# A nanobody against a DUF4325 domain-containing protein

The surface this nanobody covers on its target, a bacterial DUF4325 domain-containing protein, runs from the N-terminal loop along a β-strand and onto neighbouring helices. It mixes hydrophobic side chains, exposed backbone and several charges.

Target sequence: MFGFNKMVIELKKIGTTLISRQTGKEAFLAIQPILQNLKSDEKVEIDFEGVMTFSPSWGAEFLMPLFKKYGQNLILKNTHNGSVQSTLEFLEQIENIKFKK

Starting nanobody: QVQLQESGGGLVQAGGSLRLSCAASGRTSSIQVQGWYRQAPGKEREFVATIFFHGYTDYADSVKGRFTISRDNAKNTVYLQMNSLKPEDTAVYYCAANLGIIIPKIARKASGWDYWGQGTQVTVSS

Computed backbone of the complex, before any changes:
Amino acid sequence: MFGFNKMVIELKKIGTTLISRQTGKEAFLAIQPILQNLKSDEKVEIDFEGVMTFSPSWGAEFLMPLFKKYGQNLILKNTHNGSVQSTLEFLEQIENIKFKK
Amino acid sequence: QVQLQESGGGLVQAGGSLRLSCAASGRTSSIQVQGWYRQAPGKEREFVATIFFHGYTDYADSVKGRFTISRDNAKNTVYLQMNSLKPEDTAVYYCAANLGIIIPKIARKASGWDYWGQGTQVTVSS
């Protein structure tokens, strides 16, 4: 059944330790074919459940381009892990933005 | 939370066609990606095809141009149309599903999938 107004990306399926700039860029490029069919009223949800380590370098390559493209349609879920929170706060400060949670 | 059941397998002559079905039940409205794998005797389970909820598809090189994956959302069923069948296509075919997107590279690995059916046998005779 279809019917969701959102795409859900589970980061733990990519990895639980999301550290290097290179692998963050690779992950961003890998999801582009799936994103090209996303409808204008649909949201992109990033699920951090199960992520143990999330670095500023990985986040800058994966999350920032998504934020630039989707803005308010980019939603972050399950961000309570300390490494995740620290990186998100850092990115928000450097880029002068606020992620939607 | 999701149950998958394959059907449509059987015996077919080389050059023939079969259509496999994978009916889903449970939390079917949450499924975002489905795929097909196959396993021949003595071999590892191998990727065949993936379909994402907006219709993006990916295929193994060995089946590209011969097999087509499709989805009927009203019936919660994914199909694998297999044309120009070869003896090398003989295998048990499994469907798989996930409630979140798996990036295409990871979707080619059996370990990336949370839900599996029990399989349906396809035998292609010479």

Numbering is sequential along each chain, with no antibody scheme. All structures and outcomes here come from computation, not experiment. Each design makes substitutions in the template, the best nanobody so far, and is compared with it.

## CDR1 and CDR3 along the strand

Would S29K/Q32K be expected to raise or lower binding? Lower it sharply, most likely. In the template's CDR1, S29 rests on target F4, while Q32 hydrogen-bonds to the backbone of target K6 and V8. The variant cannot be placed reliably. Lysine may be a poor stand-in for glutamine's amide, though either substitution could be responsible.

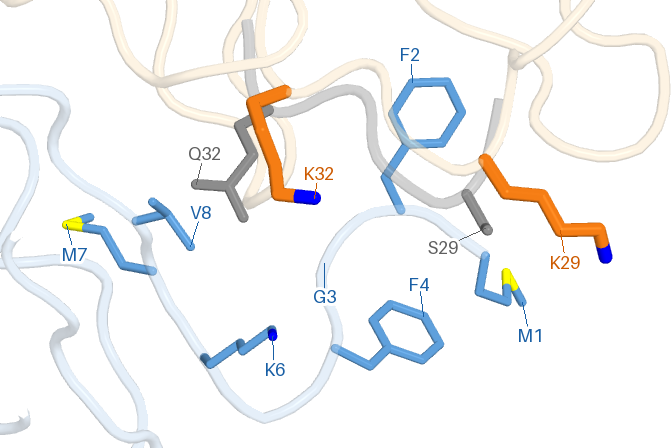
S29K/Q32K is shown near target F4, K6 and V8, with old side chains gray, new ones orange and target residues blue. These views use one predicted model apiece and draw its polar contacts as dashes; a bond that most other predictions lack is treated as absent in the text.

What does G100K/I106A do to binding? It is predicted to weaken it greatly, leaving no convincing bound model. These CDR3 positions make only light contact beforehand, G100 with target V8 and E10, and I106 with target K13. Those contacts do not explain so large a loss.

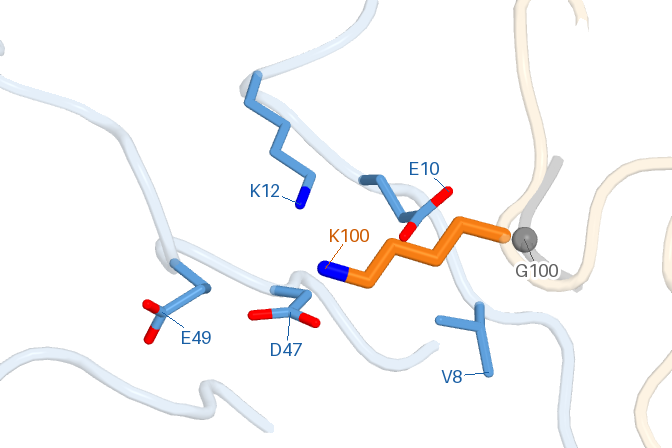
G100K is overlaid on the template's pose near target V8, E10 and D47.

Is Q32M/G112W a gain or a loss? A predicted loss. Methionine lies against target F4 and M7 but cannot make glutamine's hydrogen bonds to the strand. W112 keeps its backbone bond to target K13 and adds packing there. The missing bonds are a plausible cause, but the tryptophan may contribute.

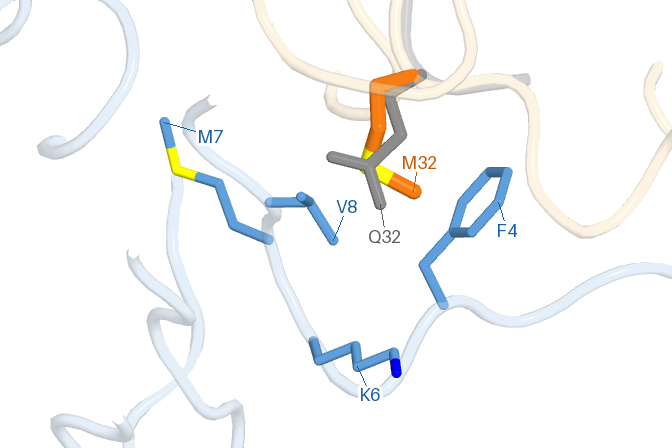
Q32M is shown beside target F4, K6, M7 and V8.

## CDR2 and CDR3 between strand and helices

Does F53I damage the interface? No, predicted binding holds. This CDR2 side chain trades target M7 for F2. Binder H54 gains a backbone hydrogen bond to target N37, while binder Q32 loses its bond to target K6. The changes may cancel, and the template stays.

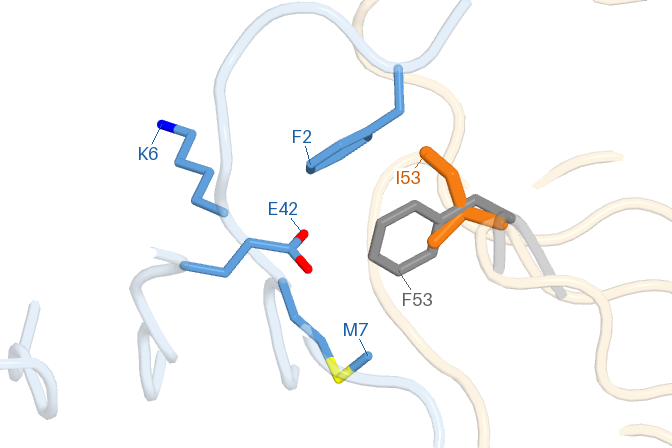
F53I is shown with target F2, K6, M7 and E42.

Should G100H raise or lower binding? Lower it, the prediction says. Histidine reaches target V8 and E10 and hydrogen-bonds to the latter, but binder N98 loses its own bond to E10, and binder N76 its bond to target M1. The new contacts apparently fail to repay the rearrangement.

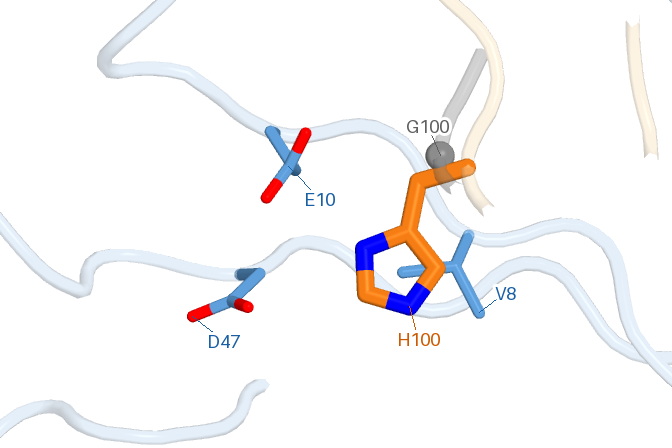
G100H is shown with target V8, E10 and D47.

What does I103W do to binding? Nothing notable is predicted. Isoleucine sits among target I14, A30 and I31. Tryptophan also reaches target I9, A27 and F62 and bonds to the A27 backbone, while binder N98 loses its bond to target E10. There seems to be room for bulk but little reward.

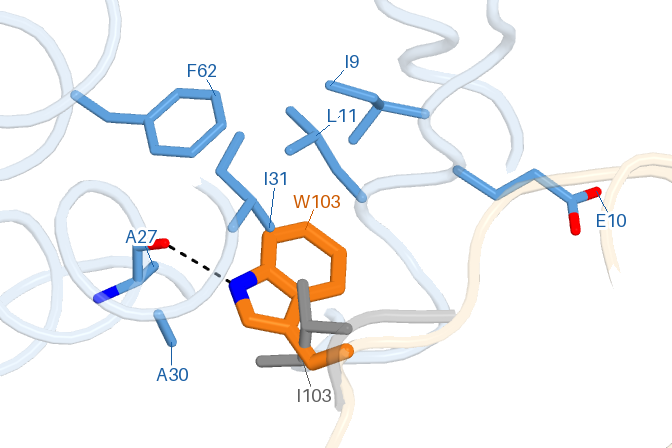
I103W is shown among target I9, A27, A30, I31 and F62.

Does F52Y/F53I come out as a gain or a loss? A computed gain, and both substitutions enter the template. Y52 keeps the ring's contact with target I34, now joined by binder Y56, while I53 only grazes target F2, G3 and K6. Since F53I alone is neutral, the tyrosine probably helps, by itself or in combination, although its hydroxyl shows no new bond.

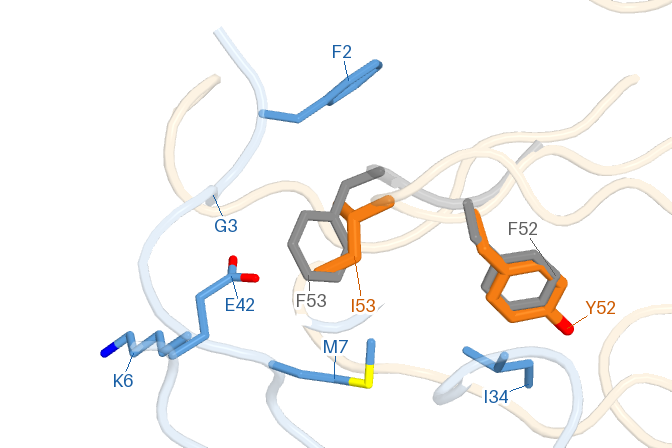
F52Y/F53I is shown with target F2, M7 and I34.

Does I53E harm the interface? Yes, modelled binding suffers. Glutamate makes contact with target F2 but brings a negative charge close to target E42. Repulsion between the two acids is the likely cost.

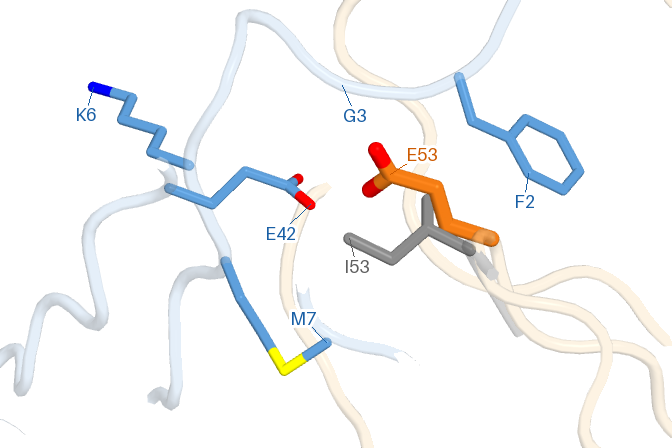
I53E is shown near target F2 and E42.

## CDR3 and its neighbours on the target

Would P104V/G112Q raise or lower binding? It is expected to lower it. Valine still meets target I34, and Q112 keeps the backbone bond to target K13, so the contacts offer no explanation. Losing proline's rigidity or glycine's freedom might change the loop's preferred shape.

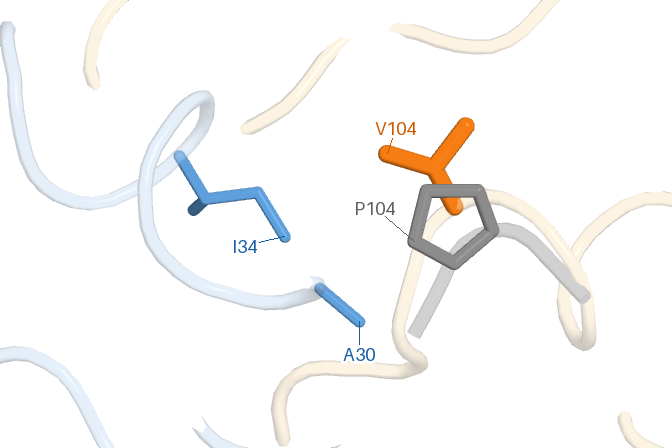
P104V is shown beside target A30 and I34.

How does G112K affect binding? It holds steady in the prediction, and the template keeps glycine. The hydrogen bond to target K13 comes from the binder's backbone and survives, which may be why even a positive side chain is tolerated.

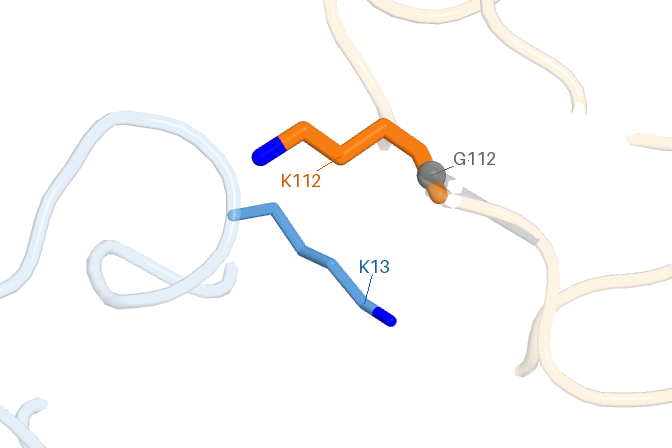
G112K is shown beside target K13.

Is G100K on its own a gain or a loss? A predicted gain, and it is carried forward. Lysine lies along target V8 and E10 and forms a salt bridge with target D47, which histidine did not make. Binder I101 adds a backbone bond to target E10, although binder N98 loses its bond there. The earlier G100K/I106A result may therefore reflect I106A or the different template.

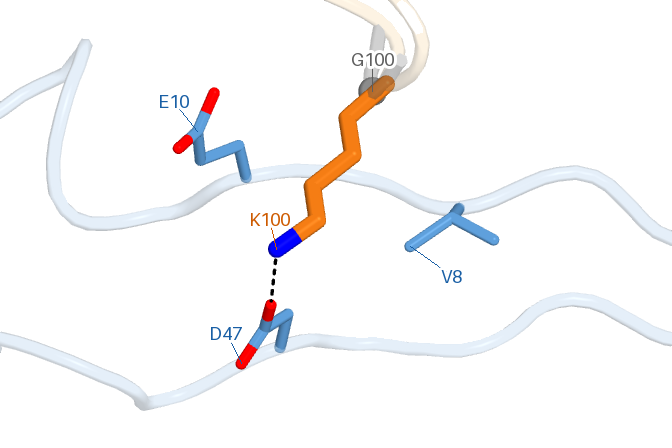
G100K is shown with target V8, E10 and D47.

Does N98A/I101R damage the interface? Yes, predicted binding suffers badly, and no dependable complex emerges. In the template, N98 only brushes target K13. Binder I101, however, pairs its backbone with target V8 and E10 and nestles against V8, I9 and I34, making its replacement the stronger suspect.

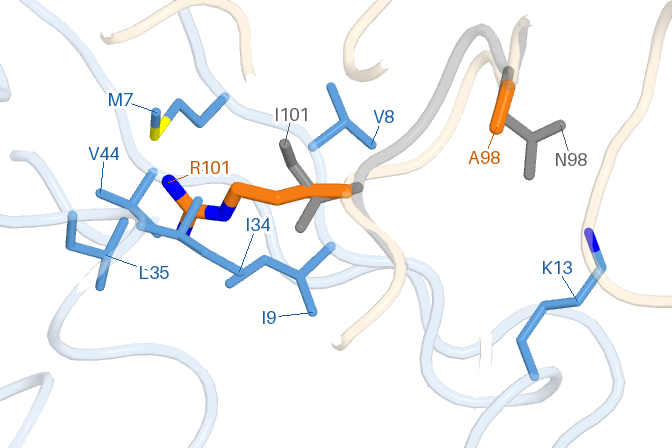
N98A/I101R is overlaid on the template's pose near target V8, I9, K13 and I34.

## The N-terminal loop and the hydrophobic face

Would S29I/H54F be expected to raise or lower binding? Lower it greatly, with no reliable placement on the target. Binder S29 had backbone bonds to target M1 and G3. Binder H54 sat against target M7, N37 and L38 and hydrogen-bonded to E42. Phenylalanine cannot supply that last bond, though the two substitutions' effects cannot be separated.

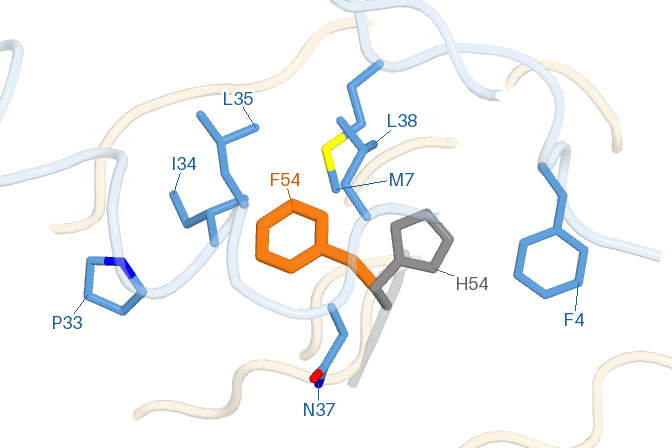
H54F is overlaid on the template's pose near target M7, N37 and L38.

What does I101R alone do to binding? It is predicted to weaken it drastically, again leaving the complex uncertain. This substitution is thus enough without N98A. A long, charged arginine probably cannot settle where isoleucine meets the hydrophobic target residues V8, I9 and I34.

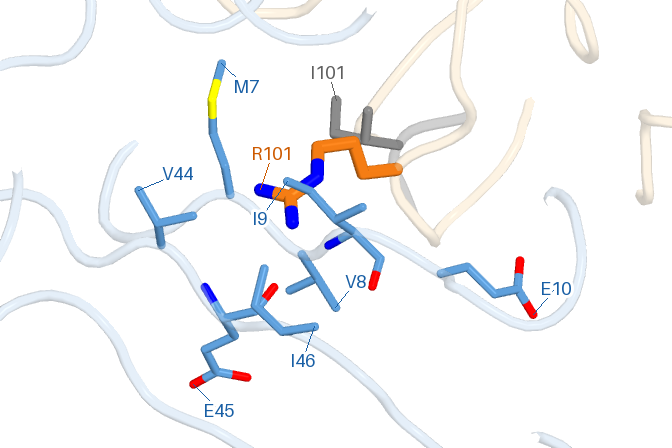
I101R is overlaid on the template's pose near target M7, V8, I9 and E10.

Is I103T a gain or a loss? A large computed loss, with no trustworthy bound model. Isoleucine covers target I14 and A30, and threonine is smaller and polar. Given that tryptophan is tolerated, this helical patch seems to need a sizeable hydrophobic partner.

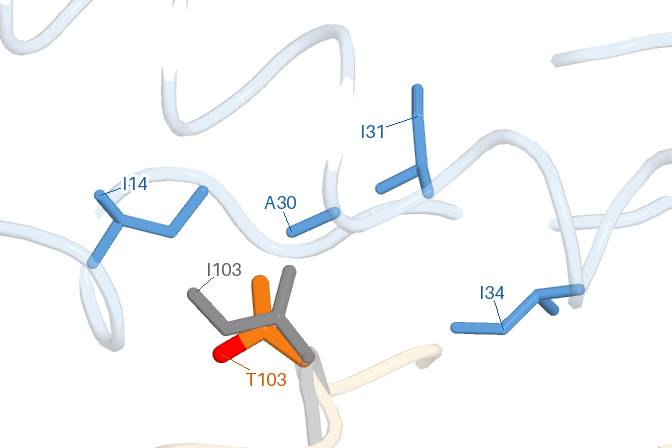
I103T is overlaid on the template's pose near target I14, A30, I31 and I34.

Does Q34V hurt the interface? No, it is predicted to benefit binding, and it joins the template. Glutamine rested on target F2, whereas valine only skims M1 and F2. Meanwhile binder I31 and V78 gain contact with target M1, and binder I101 with target M7. The smaller side chain may let the target's N-terminus settle closer.

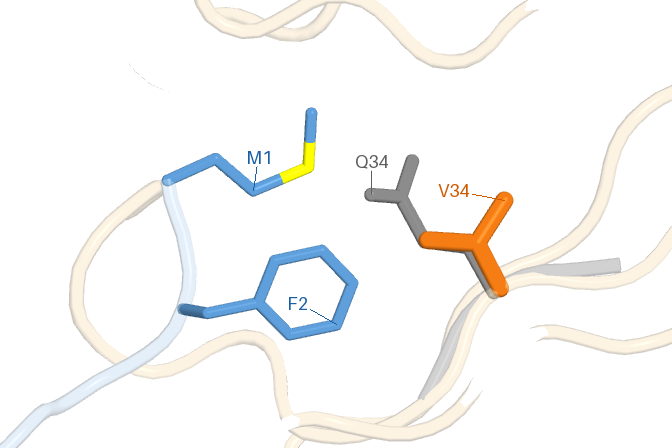
Q34V is shown beside target M1 and F2.

Should I103L raise or lower binding? Neither, according to the prediction, so isoleucine stays. Leucine keeps target I14 and A30 and adds A27 and I31. As with tryptophan, wider hydrophobic contact brings no evident advantage.

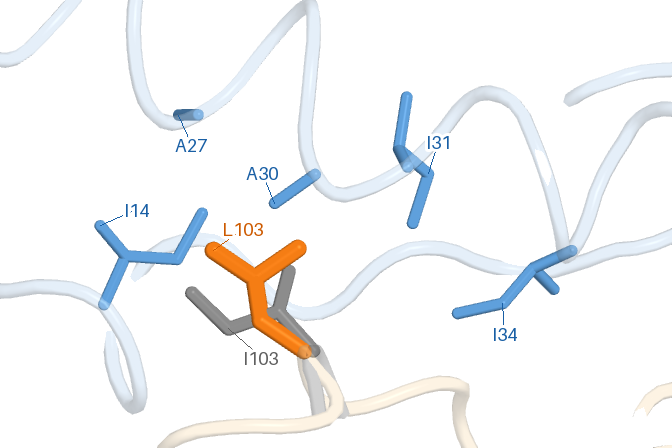
I103L is shown among target I14, A27, A30 and I31.

What does I106L do to binding? It weakens it in the model. Both side chains lean on target K13, so the contacts leave the difference unexplained. Isoleucine's branching near the backbone may suit this part of CDR3 better.

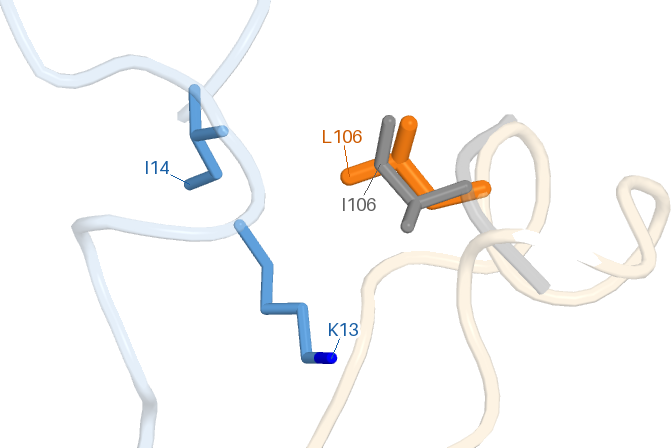
I106L is shown beside target K13 and I14.

Does Y52L damage the interface? Yes, binding is expected to suffer heavily. Leucine still touches target I34, but CDR3 loosens: I101 loses its backbone bond to target E10, I102 its contact with target K13, and I103 its contact with target A30. An aromatic ring here may help hold that loop in place.

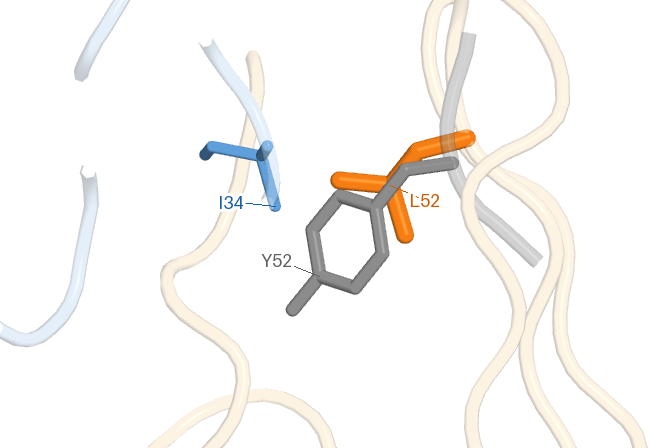
Y52L is shown beside target I34.

## The whole interface

The best design carries Q34V/F52Y/F53I/G100K. Its complex is confidently modelled, and it is predicted to bind far better than the starting nanobody.

Final sequence: QVQLQESGGGLVQAGGSLRLSCAASGRTSSIQVVGWYRQAPGKEREFVATIYIHGYTDYADSVKGRFTISRDNAKNTVYLQMNSLKPEDTAVYYCAANLKIIIPKIARKASGWDYWGQGTQVTVSS

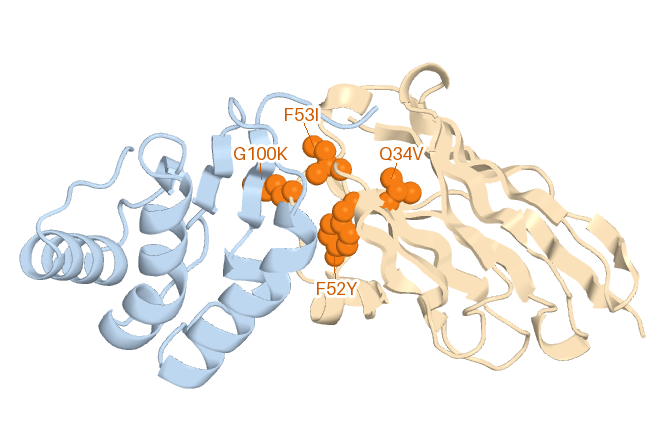
The final complex is shown with the target pale blue, the binder pale orange and the Q34V/F52Y/F53I/G100K side chains as orange spheres.

The predictions favor a CDR3 that pairs backbone to backbone with target V8 and E10 and covers the adjacent hydrophobic face. On the binder, that means isoleucine at 101, a sizeable hydrophobic residue at 103, isoleucine over leucine at 106, and lysine at 100 to reach target D47. In CDR2 they favor an aromatic residue at 52, probably best tyrosine, against target I34. In CDR1, a compact valine at 34 suits the target's N-terminus.

Binder Q32 and H54 supply hydrogen bonds that look worth keeping, though both were changed only in pairs. The choices to avoid are arginine at 101, a small polar residue at 103, leucine at 52, histidine at 100 and an acid at 53 beside target E42.